The binder covers a broad, mostly greasy face of the target. Helices supply most of that face and a few loop residues the rest. Leucines, isoleucines and valines dominate it, joined by aromatic rings and a scattering of polar and charged side chains. The target is a GST C-terminal domain-containing protein from Cyclorrhapha, a group of flies, and the sequence shown may be only one domain of it. The structures and binding effects described here were all computed, not measured, so whether any design really binds is unknown.

Target sequence: MGAPLEESKKSKLNEALYWLESMLKGRTWLAAEHFTIADLTCGVTVSQIEAFEFDLRSYPKVRDWLQRFKDELEPYGYQEINQSGAEVLAEMFKAKLLK

Starting binder, 74 residues: SFSFFFKKSNEIAFEIIKKYKEEHPGDKEVEAAYQFAEALVNGDEEKLKELLKDPEIAKNAEKYLKFIYILSYN

The two are predicted to dock like this:
């Protein structure tokens, strides 16, 4: 599975996650001292990156923030939505529809 | 390209904010987040442009837009 397309996608994921890690330096949430649309939209996206089993070990602030995101949204059905997203992503991996 | 990935992510975000809005009636920031997420799901570029004229919405959305730009534009 060492296709050039996969490597390019890994590079973009690492670039984006690195940027996100730097934005969380000294912060609980991305845009304010409270949960905002920035956390919602980025958090859903990073949660799906995690569902791909992408390695997040190099981004400890992102990992901590992602857990806070999950805890914040648990009352609103985050686990059901995350499982649905994981199912769709598994089908995309099988069909190689990620571009 | 992550285009299908972002479409699914936007749908998930919209479902979450719908539930979140029900628990926060009258919250202007939550209403703005709802409208932003709705516009993302619908691909409604005109609505997104209108929403981003509000400096508070633009400020809060900036980090998301930059994050998505890094992931998708190249």
């Amino acid at each position: 599975m060492g296709a050039p397309l996969e490597e390019s996608k890994k590079s973009k994921l690492n670039e984006a996650l690195y940027w996100l890690e730097s934005m969380l330096k000294g912060r609980t949430w991305l845009a304010a001292e409270h949960f905002t649309i920035a956390d919602l939209t980025c958090g859903v996206t990073v949660s799906q990156i995690e569902a791909f089993e992408f390695d997040l070990r190099s981004y400890p602030k992102v990992r901590d923030w992602l857990q806070r995101f999950k805890d914040e949204l648990e009352p609103y059905g985050y686990q059901e939505i995350n499982q649905s997203g994981a199912e769709v992503l598994a089908e995309m991996f099988k069909a190689k529809l990620l571009k | 390209s992550f285009s299908f990935f972002f479409k699914k992510s936007n749908e998930i975000a919209f479902e979450i904010i719908k539930k979140y809005k029900e628990e926060h009636p009258g919250d202007k920031e939550v209403e703005a987040a709802y409208q932003f997420a709705e516009a993302l799901v619908n691909g409604d570029e005109e609505k997104l442009k209108e929403l981003l004229k509000d400096p508070e919405i633009a400020k809060n959305a900036e980090k998301y837009l930059k994050f998505i730009y890094i992931l998708s534009y190249n």

In the starting design, helices 1 and 4 made most of the contacts. From helix 1, the binder's Phe5, Ile12 and Ile16 lay on the target's greasy surface. From helix 4 came Lys63, Tyr64, Phe67, Ile70 and Leu71, several of them around the target's Trp19. Helix 2 added Ala33 and Phe36 against the target's Ile37. Each variant below was built on the template, meaning the best design so far, and its changes were carried forward only if it scored as superior.

## Ile12Leu with Phe67Glu

This variant changed Ile12 in helix 1 to Leu and Phe67 in helix 4 to Glu. It was predicted to impair binding severely, so the template stayed as it was. Ile12 had packed on the target's Val44 and Ile81, and Phe67 on its Ala16, Trp19, Leu20, Cys42, Thr45 and Val46. The variant's pose was too uncertain to show what replaced those contacts. A charge placed in a greasy patch may have contributed, but the two changes cannot be separated.

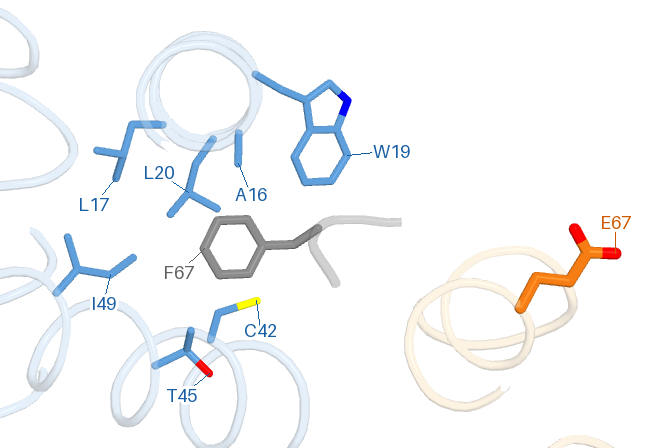
Phe67Glu, old side chain gray and new one orange, laid onto the earlier pose beside the target's Trp19, Leu20 and Cys42 in blue. In every panel, a dashed line is a polar contact in that particular model; the text counts only contacts that most of the models share.

## Lys63Glu

A single change in helix 4, Lys63Glu, was inferior by the score, and the template was kept. Lys63 had packed on the target's Trp19 and Met23 and hydrogen-bonded to the backbone of Leu30, although the target's like-charged Arg27 was close by. The new contacts could not be read reliably. Glu should suit Arg27 better by charge, so the likelier cost was the longer Lys chain, with its packing and hydrogen bond.

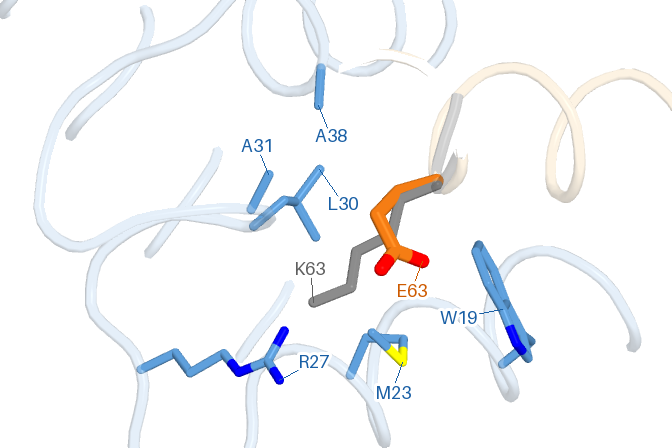
Lys63Glu beside the target's Trp19, Met23, Arg27 and Leu30.

## Ala13Pro with Glu23Asp

Both changes here fell in helix 1: Ala13Pro and Glu23Asp. Binding was predicted to be impaired by a large margin, and neither change was kept. Ala13 had only grazed the target's Leu40 and Val44, while Glu23 packed on its Tyr76. No dependable pose emerged for the variant. Proline tends to disrupt helices, which may explain much of the loss, though Glu23Asp was never tested alone.

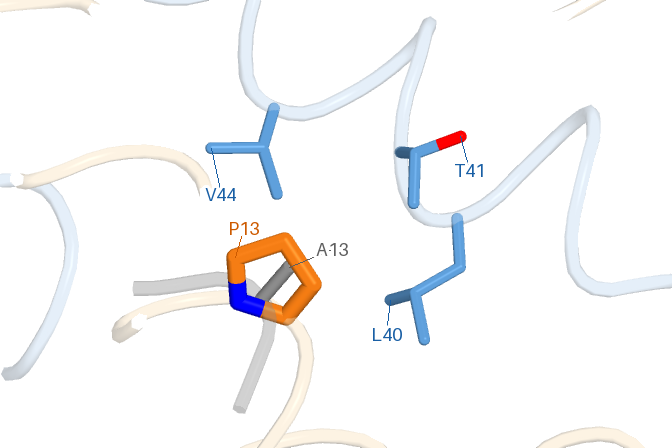
Ala13Pro beside the target's Leu40, Thr41 and Val44.

## Ser1Tyr with Ser9Thr and Ile68Val

Three changes were combined: Ser1Tyr at the leading loop, Ser9Thr in helix 1 and Ile68Val in helix 4. The score was about level with the template, which was retained. Ser1 and Ser9 had made only marginal contacts. Tyr1 now packed on the target's Lys9 and Phe93, and Thr9 on its Val44 and Gln48. Position 68 went from a glancing touch on Thr45 to no lasting contact. Elsewhere, binder Lys8 gained the target's Leu89, Tyr20 gained Glu72 through packing and a hydrogen bond, and Phe2 lost Leu13. The contacts do not explain why these gains brought no predicted benefit.

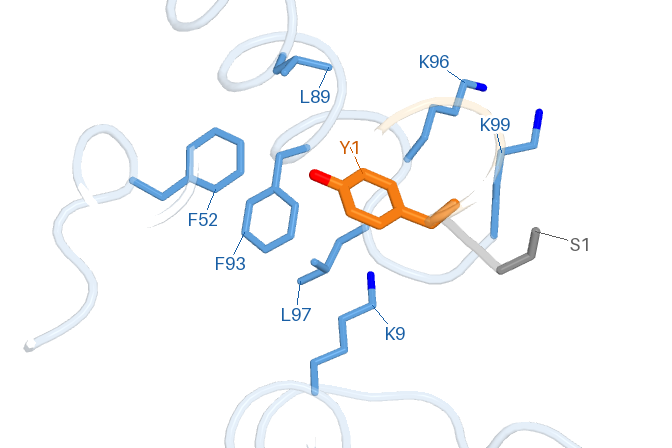
Ser1Tyr, with the old binder laid onto the new pose, beside the target's Lys9, Phe52 and Phe93.

## Asn60Gln with Tyr64Phe and Phe67Ile

Helix 4 took three changes, Asn60Gln, Tyr64Phe and Phe67Ile. Together they were predicted to impair binding, and the template did not change. Asn60 had lightly touched the target's Ala31, Ile37 and Ala38, Tyr64 had packed on Thr41 and Cys42, and Phe67 had covered the patch around Trp19. The modelled pose was too doubtful to compare. Ile is greasy but lacks the flat aromatic ring of Phe, a possible reason that this trial could not isolate.

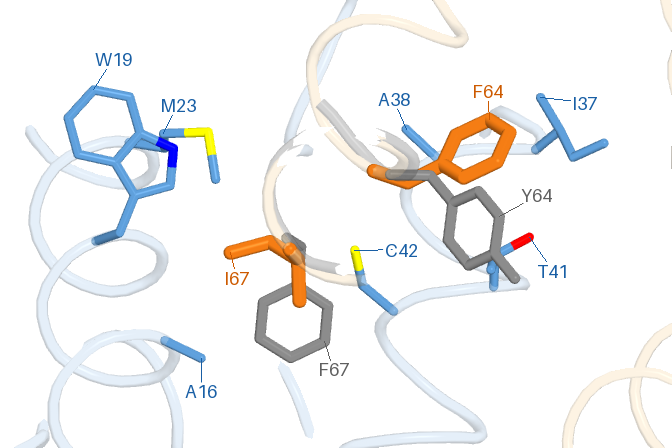
Tyr64Phe and Phe67Ile beside the target's Ala16, Trp19, Thr41 and Cys42.

## Ile12Gln with Tyr64Lys

Here Ile12 in helix 1 became Gln and Tyr64 in helix 4 became Lys. By the score the variant was far inferior, so both original residues remained. Ile12 had packed on the target's Val44 and Ile81, and Tyr64 on its Thr41 and Cys42. The new side chains had no trustworthy placement. Both changes put a more polar group where the template had packed, which probably cost binding, but their shares are unknown.

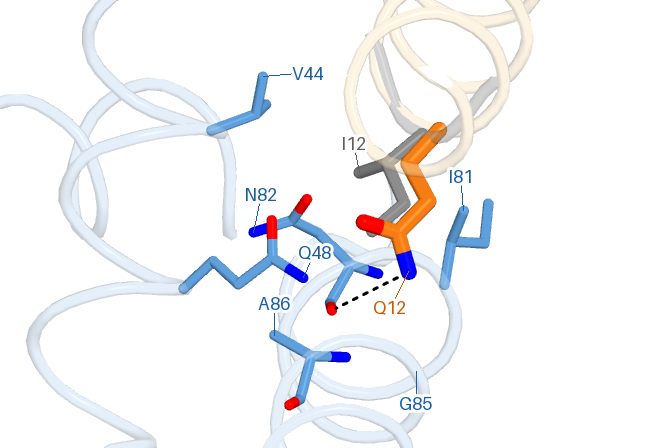
Ile12Gln beside the target's Val44, Gln48, Ile81 and Gly85.

## Phe2Leu with Ile17Gly

Two helix 1 residues were made smaller, through Phe2Leu and Ile17Gly. The variant was predicted to impair binding and was set aside. Phe2 had packed on the target's Lys9 and Leu13, and Ile17 on its Leu40. What the smaller residues did could not be seen with confidence. Lost greasy bulk is a plausible cause, without showing which position mattered more.

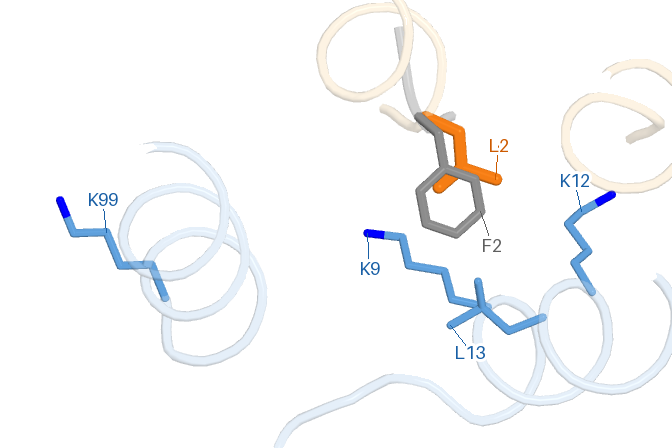
Phe2Leu beside the target's Lys9, Lys12 and Leu13.

## Ile70Ser

Ile70Ser, in helix 4, was tested alone. It was inferior by the score, and Ile70 stayed. That side chain had packed on the target's Glu15, Ala16 and Trp19. No reliable contacts were available for Ser70, but a small polar group would be expected to cover less of this greasy spot.

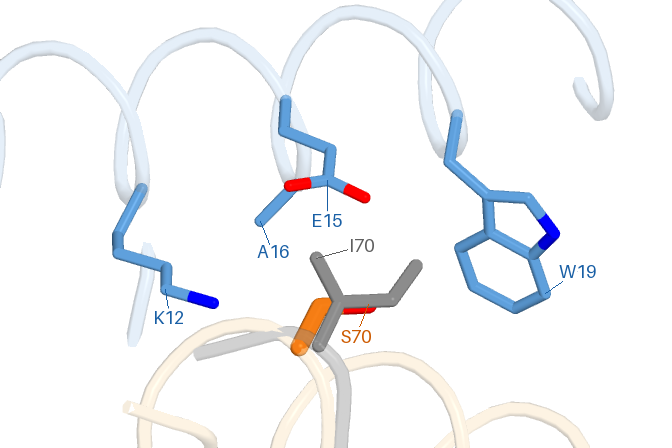
Ile70Ser beside the target's Lys12, Glu15, Ala16 and Trp19.

## Ser1Trp with Ala33Met

This variant joined Ser1Trp in the leading loop to Ala33Met in helix 2. It was predicted to improve binding and became the new template, carrying both changes. Trp1 packed on the target's Lys9, Phe52, Met92 and Phe93, where Ser1 had barely made contact. Met33 kept the target's Ile37 and added Phe35, Thr36 and Leu40, while binder Phe2 lost Leu13. Greater greasy reach may account for the gain, but the two changes were not separated.

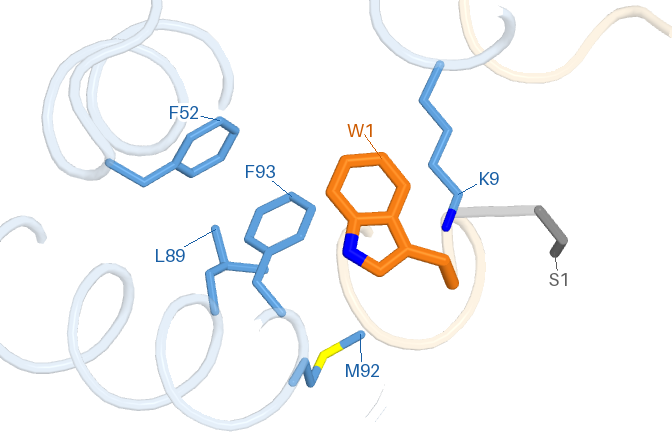
Ser1Trp, with the old binder laid onto the new pose, beside the target's Lys9, Phe52, Met92 and Phe93.

## Phe36Glu with Lys63Phe

The next variant carried Phe36Glu in helix 2 and Lys63Phe in helix 4. It scored as inferior, and the template was unchanged. Glu36 still packed on the target's Ile37. Phe63 held on to Trp19, Met23 and Leu30 and added Ala31 and Ala38, but the hydrogen bond from Lys63 to the Leu30 backbone was gone. That lost bond, or the charge now set against Ile37, may have outweighed the added packing.

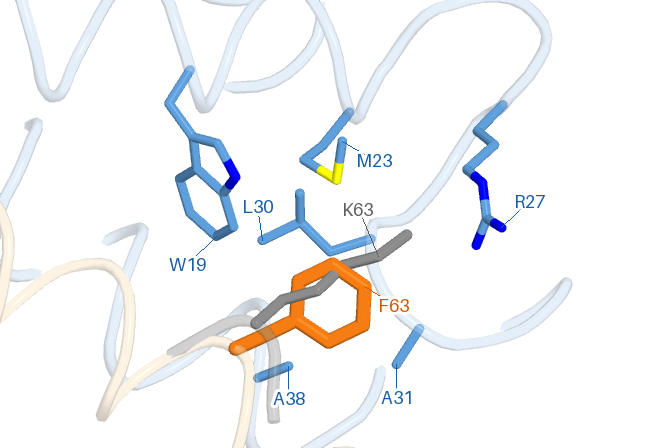
Lys63Phe beside the target's Trp19, Met23, Leu30 and Ala31.

## Tyr20Met

One change was made in helix 1: Tyr20Met. It was predicted to improve binding, and Met20 joined the template. Tyr20 had packed on the target's Leu73 and Tyr76, whereas Met20 kept only Tyr76. Nearby, binder His24 now packed on and hydrogen-bonded to that same Tyr76. Lys8 gained the target's Gly85, and Met33 lost Leu40. Met is less bulky than Tyr, which may have left room for His24.

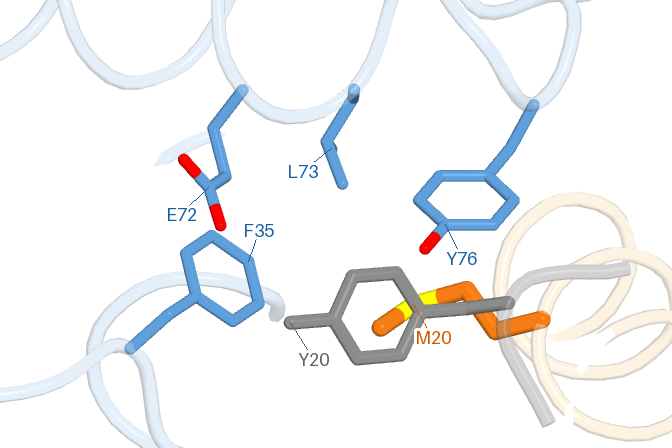
Tyr20Met beside the target's Phe35, Glu72, Leu73 and Tyr76.

## Ile16Tyr with Lys66Phe

Ile16Tyr in helix 1 was paired with Lys66Phe in helix 4. Binding was predicted to be impaired, so neither was adopted. Tyr16 kept the target's Leu40, Leu73, Tyr78 and Ile81, and added Val44 and a hydrogen bond to Asn82. Phe66 stayed on Trp19, as Lys66 had. Met33 regained Leu40, but other binder contacts disappeared: Lys8 with Leu89, Ile17 with Leu40, and His24's packing on Tyr76. The bulk of Tyr16 may have disturbed its neighbours.

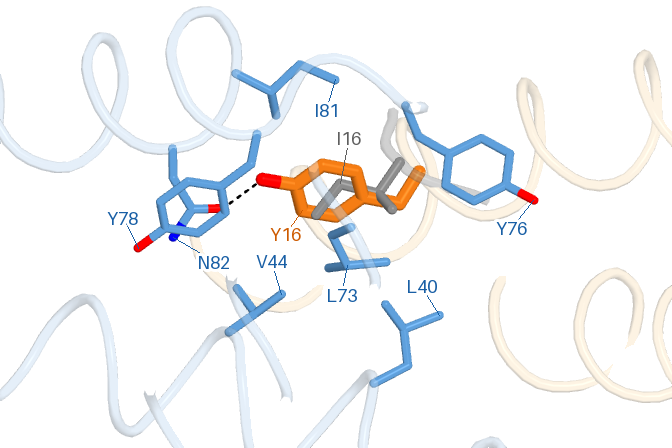
Ile16Tyr beside the target's Leu40, Leu73, Tyr78, Ile81 and Asn82.

## Phe5Leu with Lys8Val and Tyr73Asn

Three changes were made together, Phe5Leu and Lys8Val in helix 1 and Tyr73Asn in the closing loop. The result was close to even with the template, which stayed in place. Leu5 kept the target's Thr45 and Ile49 but lost Gln48 and Phe52. Val8 kept Gly85 and Leu89. The backbone hydrogen bond from Tyr73 to the target's Lys12 shrank to a slight touch. Elsewhere, Trp1 gained the target's Leu5, Phe2 gained Lys12 and Leu13, and Lys63 lost its packing on Leu30. Gains and losses may simply have cancelled.

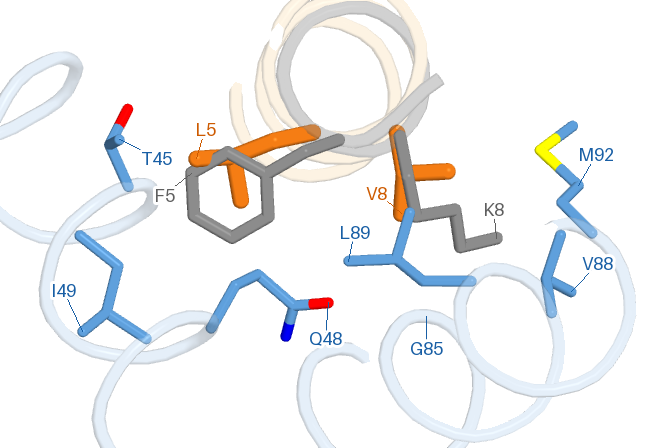
Phe5Leu and Lys8Val beside the target's Gln48, Ile49, Gly85 and Leu89.

## Trp1Ser with Glu29Asn and Asn60Gln

This variant returned position 1 to Ser through Trp1Ser, and added Glu29Asn in helix 2 and Asn60Gln in helix 4. By the score it was superior, and all three changes entered the template. Trp1 had packed on the target's Phe52, while Ser1 made a backbone-to-backbone hydrogen bond with Lys99. Glu29 had hydrogen-bonded to His34; Asn29 did so to the backbone of Phe35. Gln60 kept the target's Thr36 and added Ala31, perhaps because its chain is longer. Binder Met33, Phe36 and Lys63 gained Leu40, Thr41 and Ala38 respectively, while Lys8 lost Gly85 and Lys63 lost its packing on Leu30. No single change can be credited.

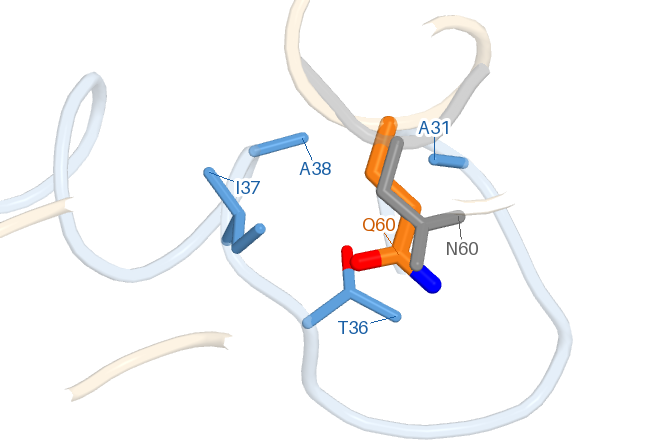
Asn60Gln beside the target's Ala31, Thr36, Ile37 and Ala38.

## Glu15Arg with Ala37Leu and Lys63Met

Glu15Arg in helix 1, Ala37Leu in helix 2 and Lys63Met in helix 4 were tried together. The predicted effect was almost nil, and the template was retained. Arg15 still packed on the target's Ile81. Leu37 packed on Leu40 and Thr41, where Ala37 had only brushed Leu40. Met63 kept Trp19, Met23 and Ala38 and added Leu30, but lost the hydrogen bond to the Leu30 backbone. Binder Lys59 gained one to the Ala31 backbone, and Phe36 lost Thr41. Met's long greasy chain may have partly made up for the missing bond.

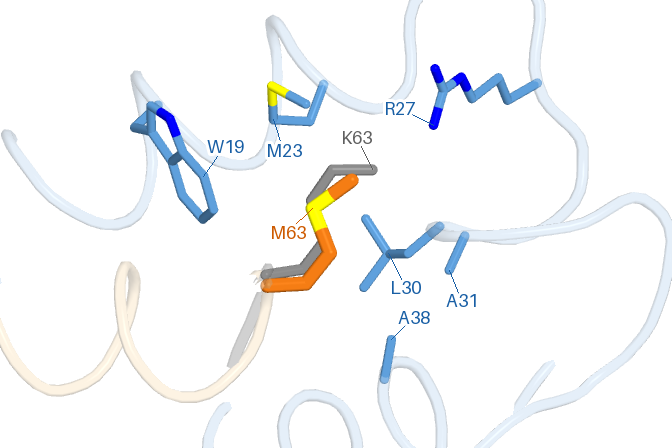
Lys63Met beside the target's Trp19, Met23, Leu30 and Ala38.

## Ala13Leu

Ala13Leu, in helix 1, was the only change. It was predicted to impair binding by a wide margin, and Ala13 stayed. Leu13 kept the target's Leu40 and Val44 and even added Thr41. Elsewhere, binder Gln60 lost Ala31, Lys63 lost Ala38, and the backbone of Tyr73 lost its hydrogen bond to Lys12, while Asn74 gained one to Glu15. The larger side chain was probably too bulky for this spot.

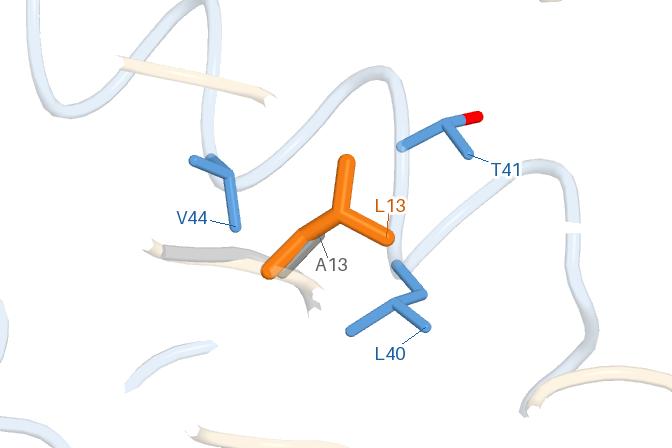
Ala13Leu beside the target's Leu40, Thr41 and Val44.

## Ser9Asn

This variant made one change in helix 1, Ser9Asn. It scored about the same as the template, which was not replaced. Ser9 had only skimmed the target's Val44, Thr45 and Gln48, whereas Asn9 packed on Val44 and Gln48. Binder Ile16 lost Tyr78, which may have offset the gain.

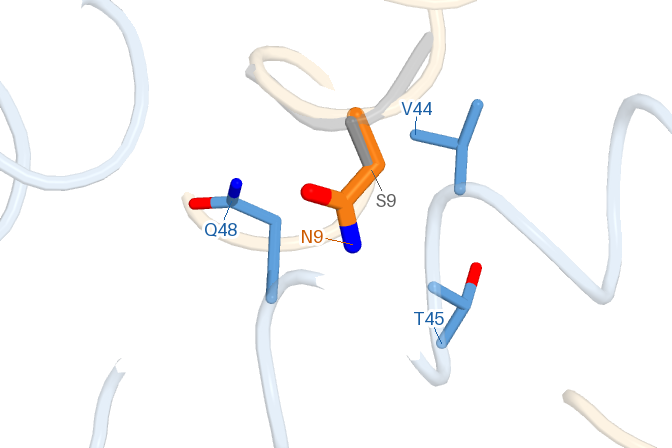
Ser9Asn beside the target's Val44, Thr45 and Gln48.

## Ala32Trp with Ile57Val

Ala32Trp in helix 2 was combined with Ile57Val in helix 4. The pair was inferior by the score, and the template held. Ala32 had lightly touched the target's Ile37, and Ile57 had packed on it; neither replacement held a lasting contact. Asn29 also lost its hydrogen bond to the Phe35 backbone, Phe36 lost Thr41, and Lys63 lost Ala38. The large Trp may have fitted poorly, though Val's smaller size could also have mattered.

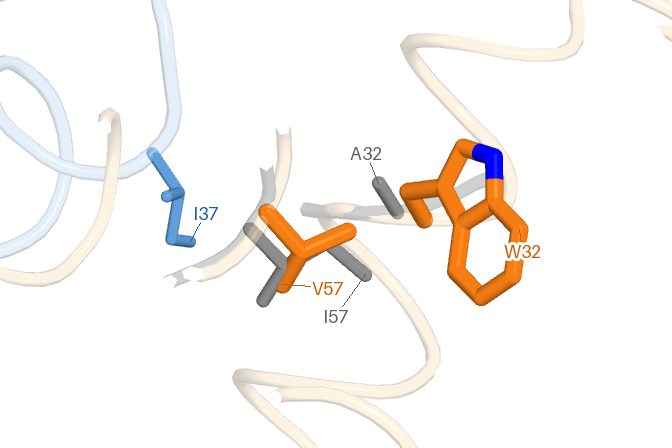
Ala32Trp and Ile57Val beside the target's Ile37.

## Lys8Val with Ser9Asn

Two neighbours in helix 1 were changed, Lys8Val and Ser9Asn. The variant was predicted to improve binding, and both changes were carried into the template. Lys8 had held no steady contact, but Val8 packed on the target's Gly85 and Leu89. Asn9 packed on Val44 and Gln48, and binder Phe4 gained Val88. Ser9Asn alone had been about level on this same template, so the gain points to Lys8Val or to the pair acting together. A greasy side chain plausibly suits this patch better than a charged one.

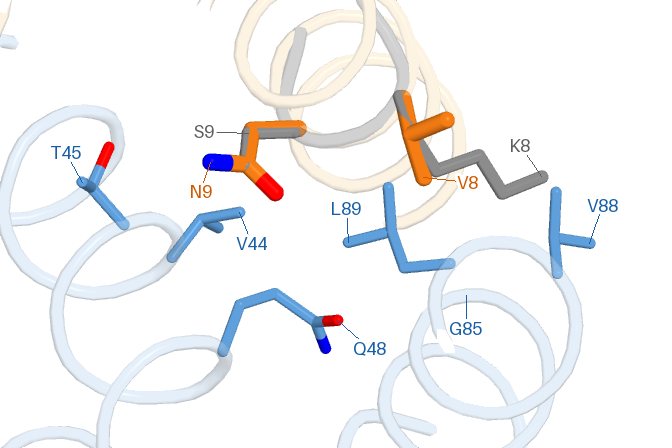
Lys8Val and Ser9Asn beside the target's Val44, Gln48, Gly85 and Leu89.

## The best design

The last variant was the best overall, and was predicted to be far superior to the starting design. It differs from the start by Lys8Val, Ser9Asn, Tyr20Met, Glu29Asn, Ala33Met and Asn60Gln.

Final binder: SFSFFFKVNNEIAFEIIKKMKEEHPGDKNVEAMYQFAEALVNGDEEKLKELLKDPEIAKQAEKYLKFIYILSYN

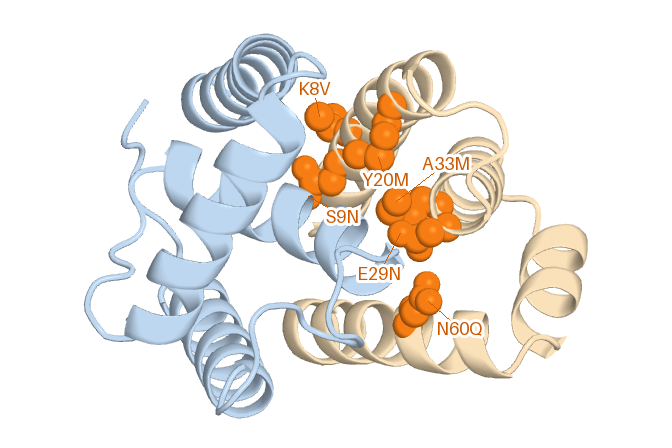
The whole final complex, target pale blue and binder pale orange, with the side chains that differ from the start as orange spheres.

## What this target wants from a binder

The predictions favor greasy side chains along binder helices 1 and 4. Ile70 has the clearest support in helix 4, because Ser alone was inferior there. Phe67 covers the patch around the target's Trp19, and both variants that replaced it lost ground, though always alongside other changes. The same caution applies to Ile12 and Tyr64, where every replacement tried came in a losing combination.

Size matters as much as greasiness. Position 13 favors small Ala: Leu alone was far inferior, and Pro did badly in company. At position 20, Met was superior to Tyr against the target's Tyr76. Position 8 seems to prefer Val to Lys near Gly85 and Leu89, although its clearest gain came together with Ser9Asn.

Position 63 needs a long chain that can lie along Trp19 and Met23. Lys also hydrogen-bonds to the Leu30 backbone; Glu was inferior, while Met held level in a combination. In helix 2, Met33 and Asn29 arrived in improved variants, as did Gln60 in helix 4, but none was tested alone. Position 1 remains unsettled, since both Trp and the return to Ser came with gains.

The predictions advise against putting charge or small polar groups into the greasy core, bulk where Ala13 sits, or proline within helix 1. They also warn against counting contacts alone, since several variants gained contacts without scoring better.